The target is a thioesterase domain-containing protein. Its site is a stretch of β-sheet with exposed hydrophobic side chains, beside a positively charged loop. The binder is an 81-residue minibinder that meets it with three strands and a helix. All structures and changes in binding described here are computed, not measured.

Target sequence: MTTPSPAAPDTTATTPPEEAAAKRPLELAEGDRILADRFAPWVQALGLSVVETGPRHAVLRLPWSDQLARDGGGLSGQAMMAAADTATVIAVSSALGGFGPMTTVQQSITFQRAARDTDLLVTARLTKLGRRIAFADITLTAPDAPDDPVAHATTVYAFPG

Starting binder: SNMVEVEVERDGRRYSLVMFKNGDELLFELEPEDDGDDDDDDLSHEELDRIQREILEEMMDAFGADDYEELFEEALRRAAQ

In silico complex, binder last:
Amino acid sequence: MTTPSPAAPDTTATTPPEEAAAKRPLELAEGDRILADRFAPWVQALGLSVVETGPRHAVLRLPWSDQLARDGGGLSGQAMMAAADTATVIAVSSALGGFGPMTTVQQSITFQRAARDTDLLVTARLTKLGRRIAFADITLTAPDAPDDPVAHATTVYAFPG
Amino acid sequence: SNMVEVEVERDGRRYSLVMFKNGDELLFELEPEDDGDDDDDDLSHEELDRIQREILEEMMDAFGADDYEELFEEALRRAAQ
């Protein structure tokens, strides 16, 4: 496991103990760079941005776009599935202190309400983060109805050995 | 079901082994269960990989499995009791 960026020893500053300070979550800009650099162009076309990161979670914003609407006007399930998967990558990267190789193994998603003309917040929370396997729960919510999810997903990710 | 978790004791330590089936692939996650213990014996990733291989071989012998898929199926049967 690569360690986070090393604290540079220098003669003019002190650093906290590296591992005792714990790995810090990604900064939002780091998450946005991962979204911009590490995903296929069609995933980038979702327009996702990172709005929160923590030691075991991330929140992304999925902006409304007519391009993501299905026939009949609501947000497509494909967009929501892709957003849930992508949010898991950011949550894992935040917990590990950086992006690394990982592969979706499984996603299950339930669509509970139609969404139209609204951004969604995509909250991924890690329920287990092991050496080889990570598990996450994801909710997709409209900002004005945080207690009534539009969709709920679970994901399983694998790390190479 | 595509997942089973088994507790294994070996050399006085307890481990949790998750076996996760994804189509024809099996994935394994081995974790020692001593959280918050102040013991200095933190296991490296290389040591955990070795212990995992050894545990899997021992389990195949104990369960009478000839490969990992049979091992997984037998572990599921025992968990369903």

On the target, the strands supply V105, Q106, K128, L129, I133, F135, V156 and A158, and the loop supplies G130, R131 and R132. Replacements are always in the binder, and each mutant is compared with the parent, the best design so far.

## Mutant 1: E29D

E29, in strand 3, lies against the target's G130 through I133 and hydrogen-bonds to the backbone of R131, R132 and I133. With aspartate, predicted affinity increases, and this mutant becomes the parent. D29 keeps those hydrogen bonds, while the binder's E5 gains a salt bridge to the target's K128. The shorter side chain may seat the sheet closer to the loop.

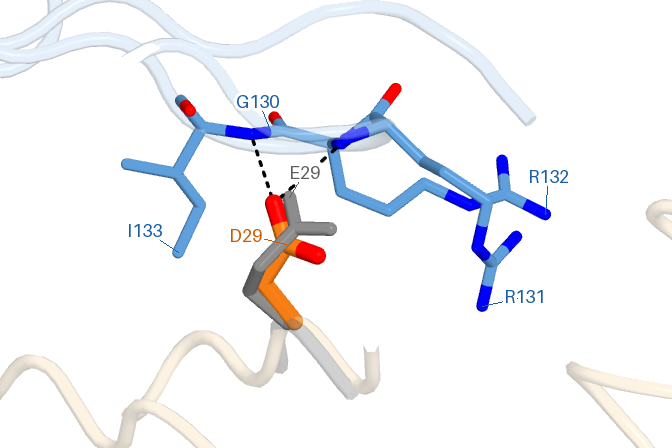
E29D beside the target's G130 through I133, with the old side chain gray, the new one orange and target residues blue. Dashes in these pictures mark polar contacts in a single prediction; only those that persist from model to model count as bonds in the text.

## Mutant 2: S44T

S44 sits in a binder loop and has no lasting contact with the target. Threonine is predicted to be neutral, so the parent stays. T44 makes no steady contact either, which probably explains the indifference.

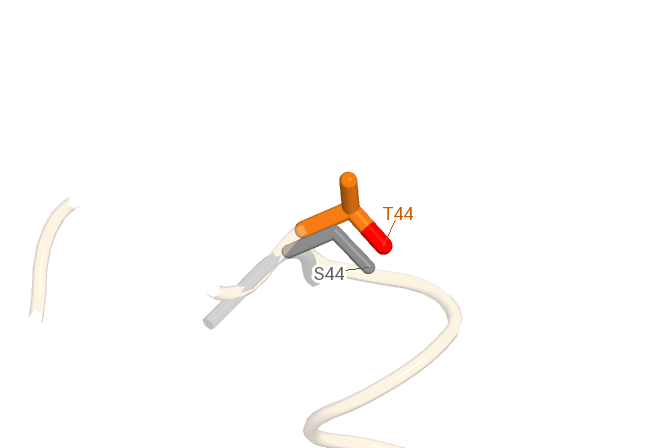
S44T, with no target residue near enough to draw.

## Mutant 3: K21R and S44T

S44T returns alongside a replacement of K21, a strand 2 residue also out of steady contact. Predicted affinity holds level and neither is kept. R21 preserves the charge, and both new side chains remain off the interface.

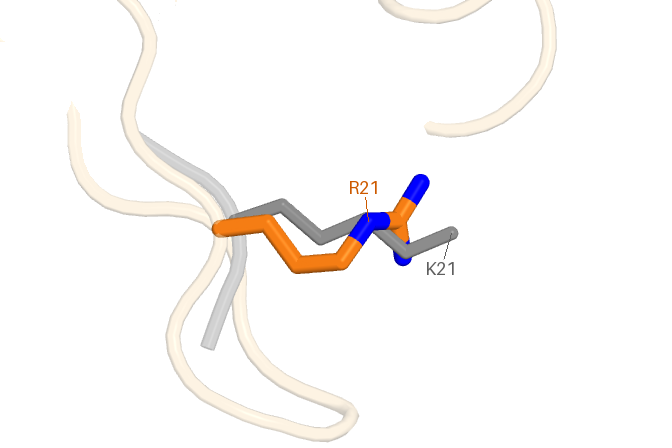
K21R, with the old binder overlaid on the new pose and no target residue in range.

## Mutant 4: L30W

L30, in strand 3, hydrogen-bonds through its backbone to the target's R131. Tryptophan lowers predicted affinity and is dropped. W30 only grazes R131, and the binder's E31 and H45 also lose contacts with it, suggesting that the bulky ring disturbs the fit around this arginine.

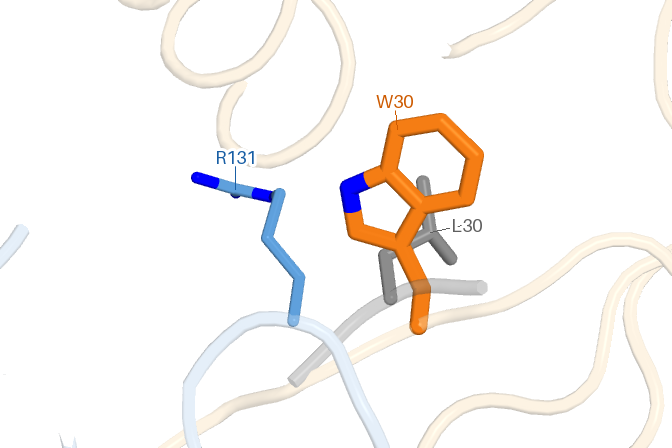
L30W near the target's R131, with the old binder overlaid on the new pose.

## Mutant 5: L27I

L27, in strand 3, rests on the target's V105 and I133. The replacement leaves predicted affinity about unchanged and is set aside. I27 only brushes R132, I133 and A158, but the binder's F20 now reaches I133, perhaps compensating.

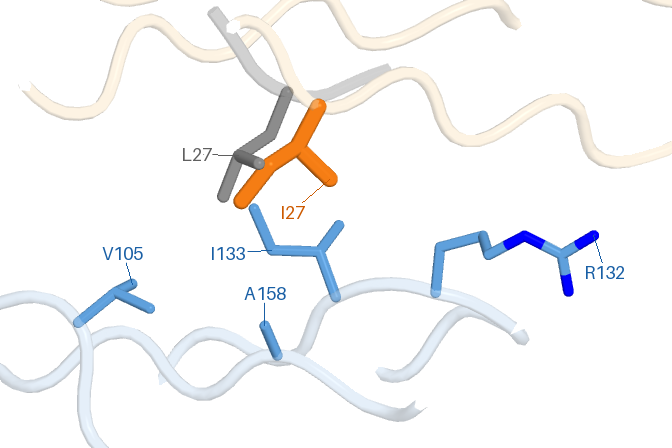
L27I among the target's V105, R132, I133 and A158.

## Mutant 6: F20W, E31Q and D49P

F20, in strand 2, covers the target's V105, Q106, F135 and V156. E31, in strand 3, touches G130 and bonds to the R131 backbone, while D49, in the helix, forms salt bridges with R131 and R132. Predicted affinity falls steeply and the mutant is discarded. No reliable pose emerges. Added bulk, lost negative charge and a helix-breaking proline are all plausible causes.

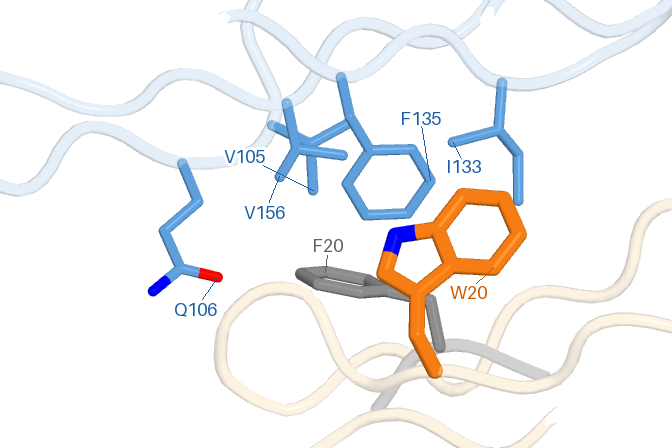
F20W overlaid on the earlier pose, by the target's V105, Q106, I133, F135 and V156.

## Mutant 7: S16D, F20L and L27I

S16, in strand 2, makes no steady contact, while F20 and L27 share the hydrophobic patch around the target's V105. Together the replacements are predicted to be beneficial, and all enter the parent. D16 forms a salt bridge with K128, L20 sits on V105 and I133, and I27 meets R132 and I133. The binder's E25 and E31 also pair with R132 and R131, respectively. Since L27I alone is neutral, the gain probably needs the new charge, the smaller residue at 20, or both.

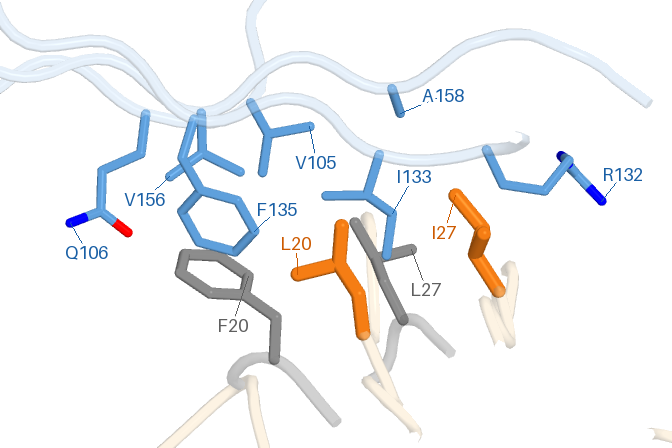
F20L and L27I facing the target's V105, R132, I133, F135 and V156.

## Mutant 8: N2L and Q52W

N2, in the binder's opening loop, skims the target's V105 and Q106, and Q52, in the helix, hydrogen-bonds to R131. The pair is predicted to be strongly deleterious and is rejected. The complex cannot be modelled with confidence. Tryptophan may crowd R131 while removing a polar partner, but N2L could also contribute.

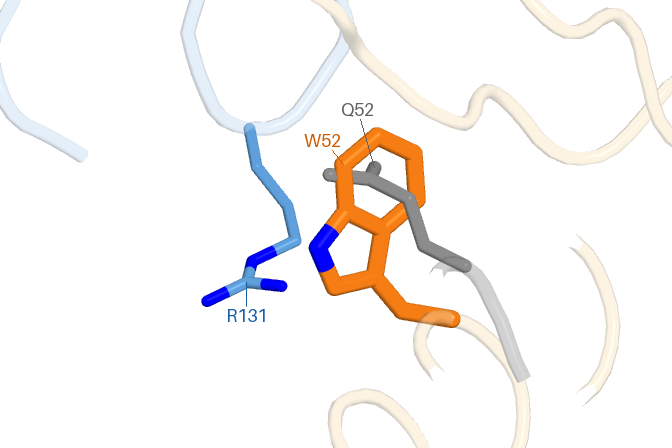
Q52W next to the target's R131.

## Mutant 9: M3I and E31V

M3, in strand 1, leans on the target's F135, and E31 touches G130 and engages both the backbone and the charge of R131. Predicted affinity rises, making this the new parent. I3 meets V156 and V31 lies against K128. The binder's E5 and V18 now cover F135, and D29 gains a salt bridge to R131. Both new residues are β-branched and may stabilize their strands, though their effects cannot be separated.

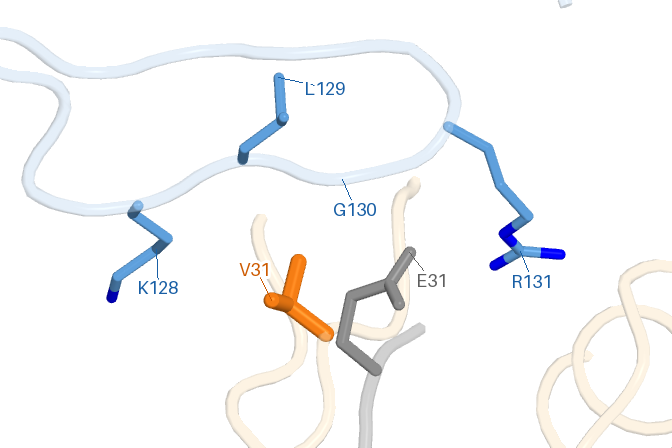
E31V alongside the target's K128 through R131.

## Mutant 10: H45Y, Q52E and E57R

In the helix, H45 rests against the target's R131, Q52 hydrogen-bonds to it, and E57 has no steady partner. The combination is predicted to be neutral and is not retained. The pose shifts, with Y45 still on R131, E52 bridging R131 and R132, and R57 unengaged. The binder's D49 gains R132 as E25 loses it, so the changes may cancel.

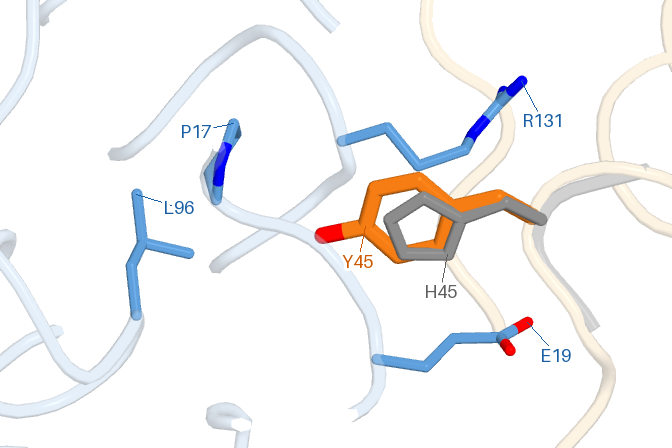
H45Y near the target's P17, E19, L96 and R131, with the old binder overlaid on the new pose.

## Mutant 11: N2I and V18E

N2 has only a glancing contact with the target, whereas V18, in strand 2, sits on its I133 and F135. Predicted affinity decreases, and the parent stands. I2 makes no steady contact. E18 forms a salt bridge with K128 and still touches F135, but leaves I133. A carboxylate on this hydrophobic patch may cost more than the bridge returns, although N2I is not ruled out.

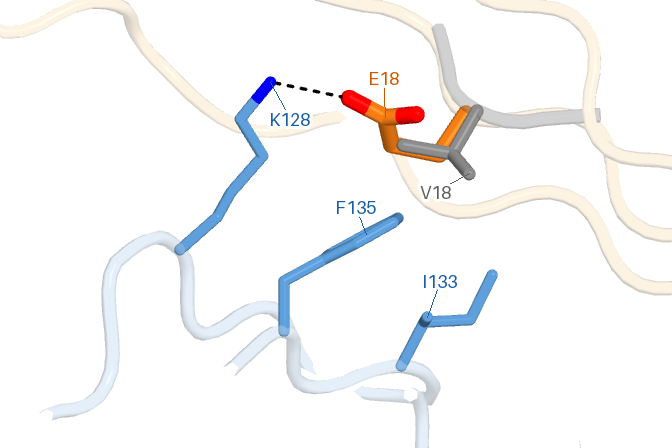
V18E by the target's K128, I133 and F135.

## Mutant 12: I27L and H45D

I27 contacts the target's R132 and I133, and H45 lies against R131. These replacements are predicted to be deleterious and are left behind. L27 makes only faint contact with I133 and A158, while D45 stays on R131 and adds a hydrogen bond through its backbone. Looser packing at 27 is possible, but leucine and isoleucine perform alike in the earlier parent, so the cause remains open.

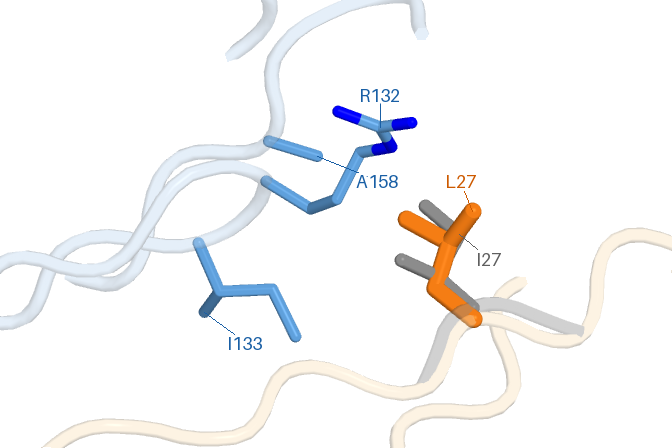
I27L near the target's R132, I133 and A158.

## Mutant 13: D29I and D49L

D29 holds the backbone of the target's loop, and both it and D49 form salt bridges with R131. Predicted affinity drops sharply, and neither replacement survives. No dependable pose is found. Hydrocarbon side chains can supply neither the hydrogen bonds nor the charge, which likely leaves the loop poorly satisfied.

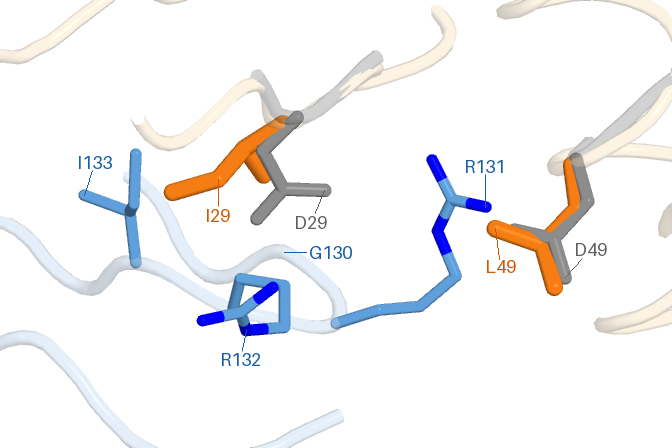
D29I and D49L overlaid on the earlier pose, beside the target's G130 through I133.

## Mutant 14: I3L, F28E and D29E

I3 touches the target's V156, F28 in strand 3 has no steady target contact, and D29 grips the loop. A large fall in predicted affinity rules this mutant out. L3 moves to F135 and E28 stays unengaged. E29 keeps the backbone hydrogen bonds but lacks the R131 salt bridge, and the binder's L48 and Q52 lose R131 too. The longer acid fits the pattern of mutant 1, but F28E might also destabilize the binder's fold.

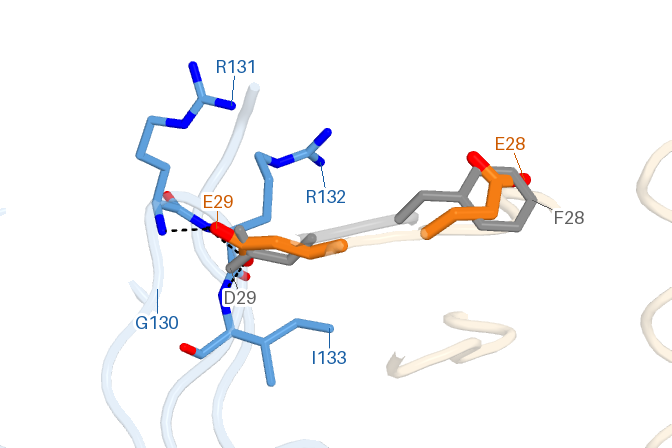
D29E and F28E by the target's G130 through I133.

## Mutant 15: Q52E

Here Q52, which hydrogen-bonds to the target's R131, is replaced on its own. Predicted affinity is essentially unchanged, so glutamine stays. E52 forms salt bridges with R131 and R132, and again the binder's E25 gives up R132 as D49 gains it. The arginine appears simply to trade partners.

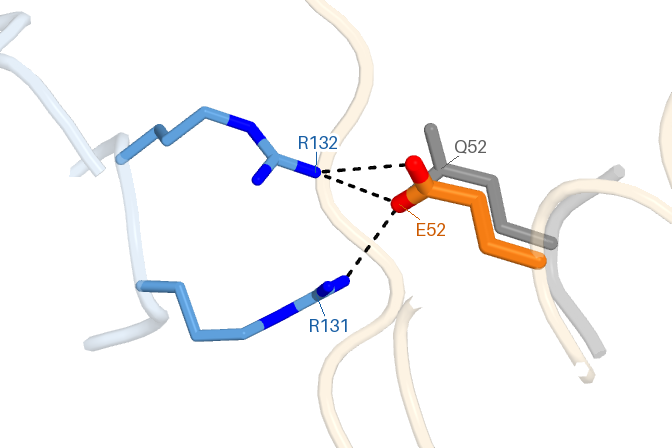
Q52E with the target's R131 and R132.

## Mutant 16: D29F

This time D29, with its bonds to the target's R131 through I133, is the only residue changed. Phenylalanine is predicted to be highly deleterious and is not kept. The binder has no confident placement, presumably because the ring crowds the loop and cannot accept its hydrogen bonds.

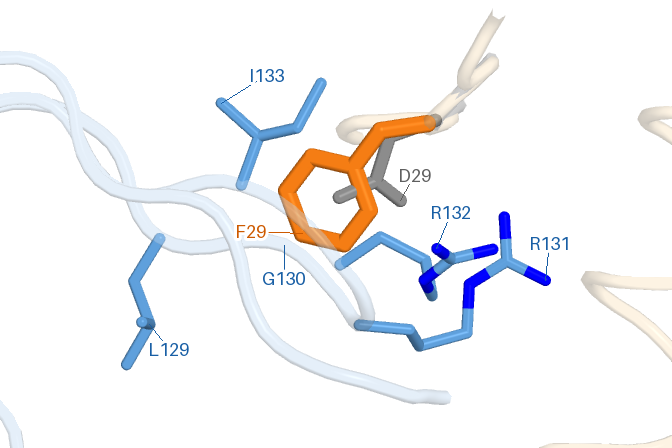
D29F overlaid on the earlier pose, against the target's L129 through I133.

## Mutant 17: E5Y and V31T

E5, in strand 1, pairs with the target's K128 and touches F135, while V31 rests on K128. Predicted affinity falls, leaving the parent in place. Y5 keeps F135 but cannot form the salt bridge, T31 hydrogen-bonds to K128 and touches G130, and the binder's V18 loses F135. The new hydrogen bond may not make up for the lost charge pair and packing.

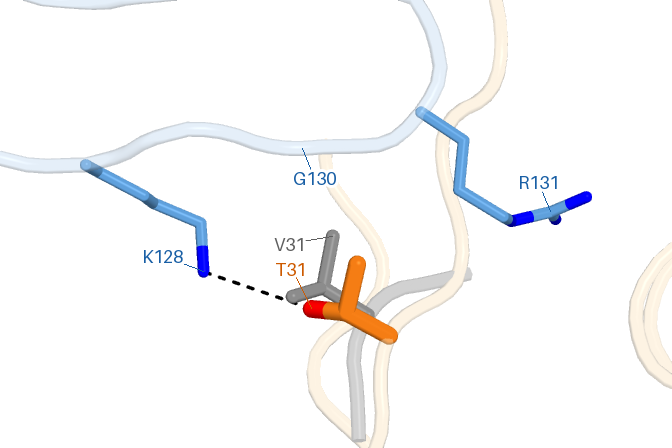
V31T by the target's K128, G130 and R131, with the old binder overlaid on the new pose.

## Mutant 18: N22L, S44T and H45Y

N22, in strand 2, just reaches the target's V105 and A158, S44 is out of contact, and H45 lies on R131. The set is predicted to be neutral and is not adopted. Each new residue makes much the same contacts as the old, consistent with the lack of change.

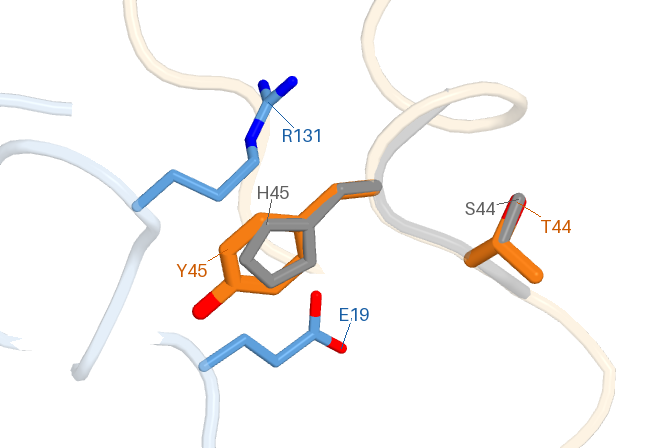
H45Y and S44T, with the target's E19 and R131 drawn and the old binder overlaid on the new pose.

## What the target wants

The best design is mutant 9, carrying M3I, S16D, F20L, L27I, E29D and E31V. Its interface is modelled with confidence, and its predicted affinity is far above that of the start.

Final binder: SNIVEVEVERDGRRYDLVMLKNGDELIFDLVPEDDGDDDDDDLSHEELDRIQREILEEMMDAFGADDYEELFEEALRRAAQ

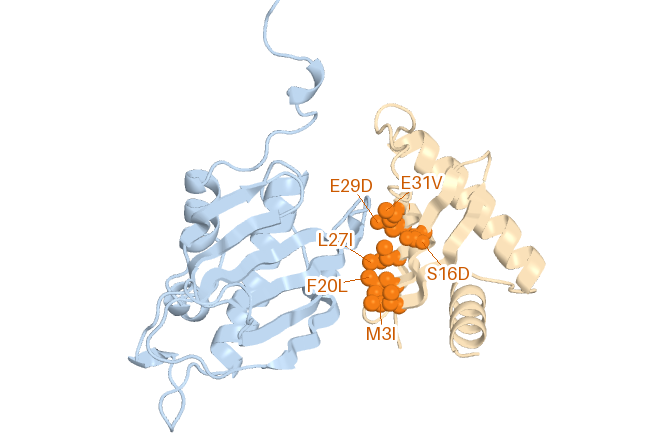
The whole final complex, with the target pale blue, the binder pale orange and side chains that differ from the start as orange spheres.

Above all, the predictions favor aspartate at binder position 29, where it bonds to the backbone of the target's R131, R132 and I133. Around it, they favor acids at 5 and 16 for K128, at 25 for R132 and at 49 for R131. The helix also meets R131 with a ring at 45, leucine at 48 and glutamine or glutamate at 52. On the target's V105, I133, F135 and V156, they favor compact aliphatic residues, namely I3, V18, L20 and I27, with V31 against K128. Much of this support comes from combined replacements.

The predictions argue most directly against phenylalanine at 29 and tryptophan at 30. Less certainly, they disfavor tryptophan at 20 or 52, charge at 18, and losing the acid at 5 or 49. The replacements tried at 21, 22, 44 and 57 bring no predicted gain, nor does an extra acid at 52, near arginines that already have partners.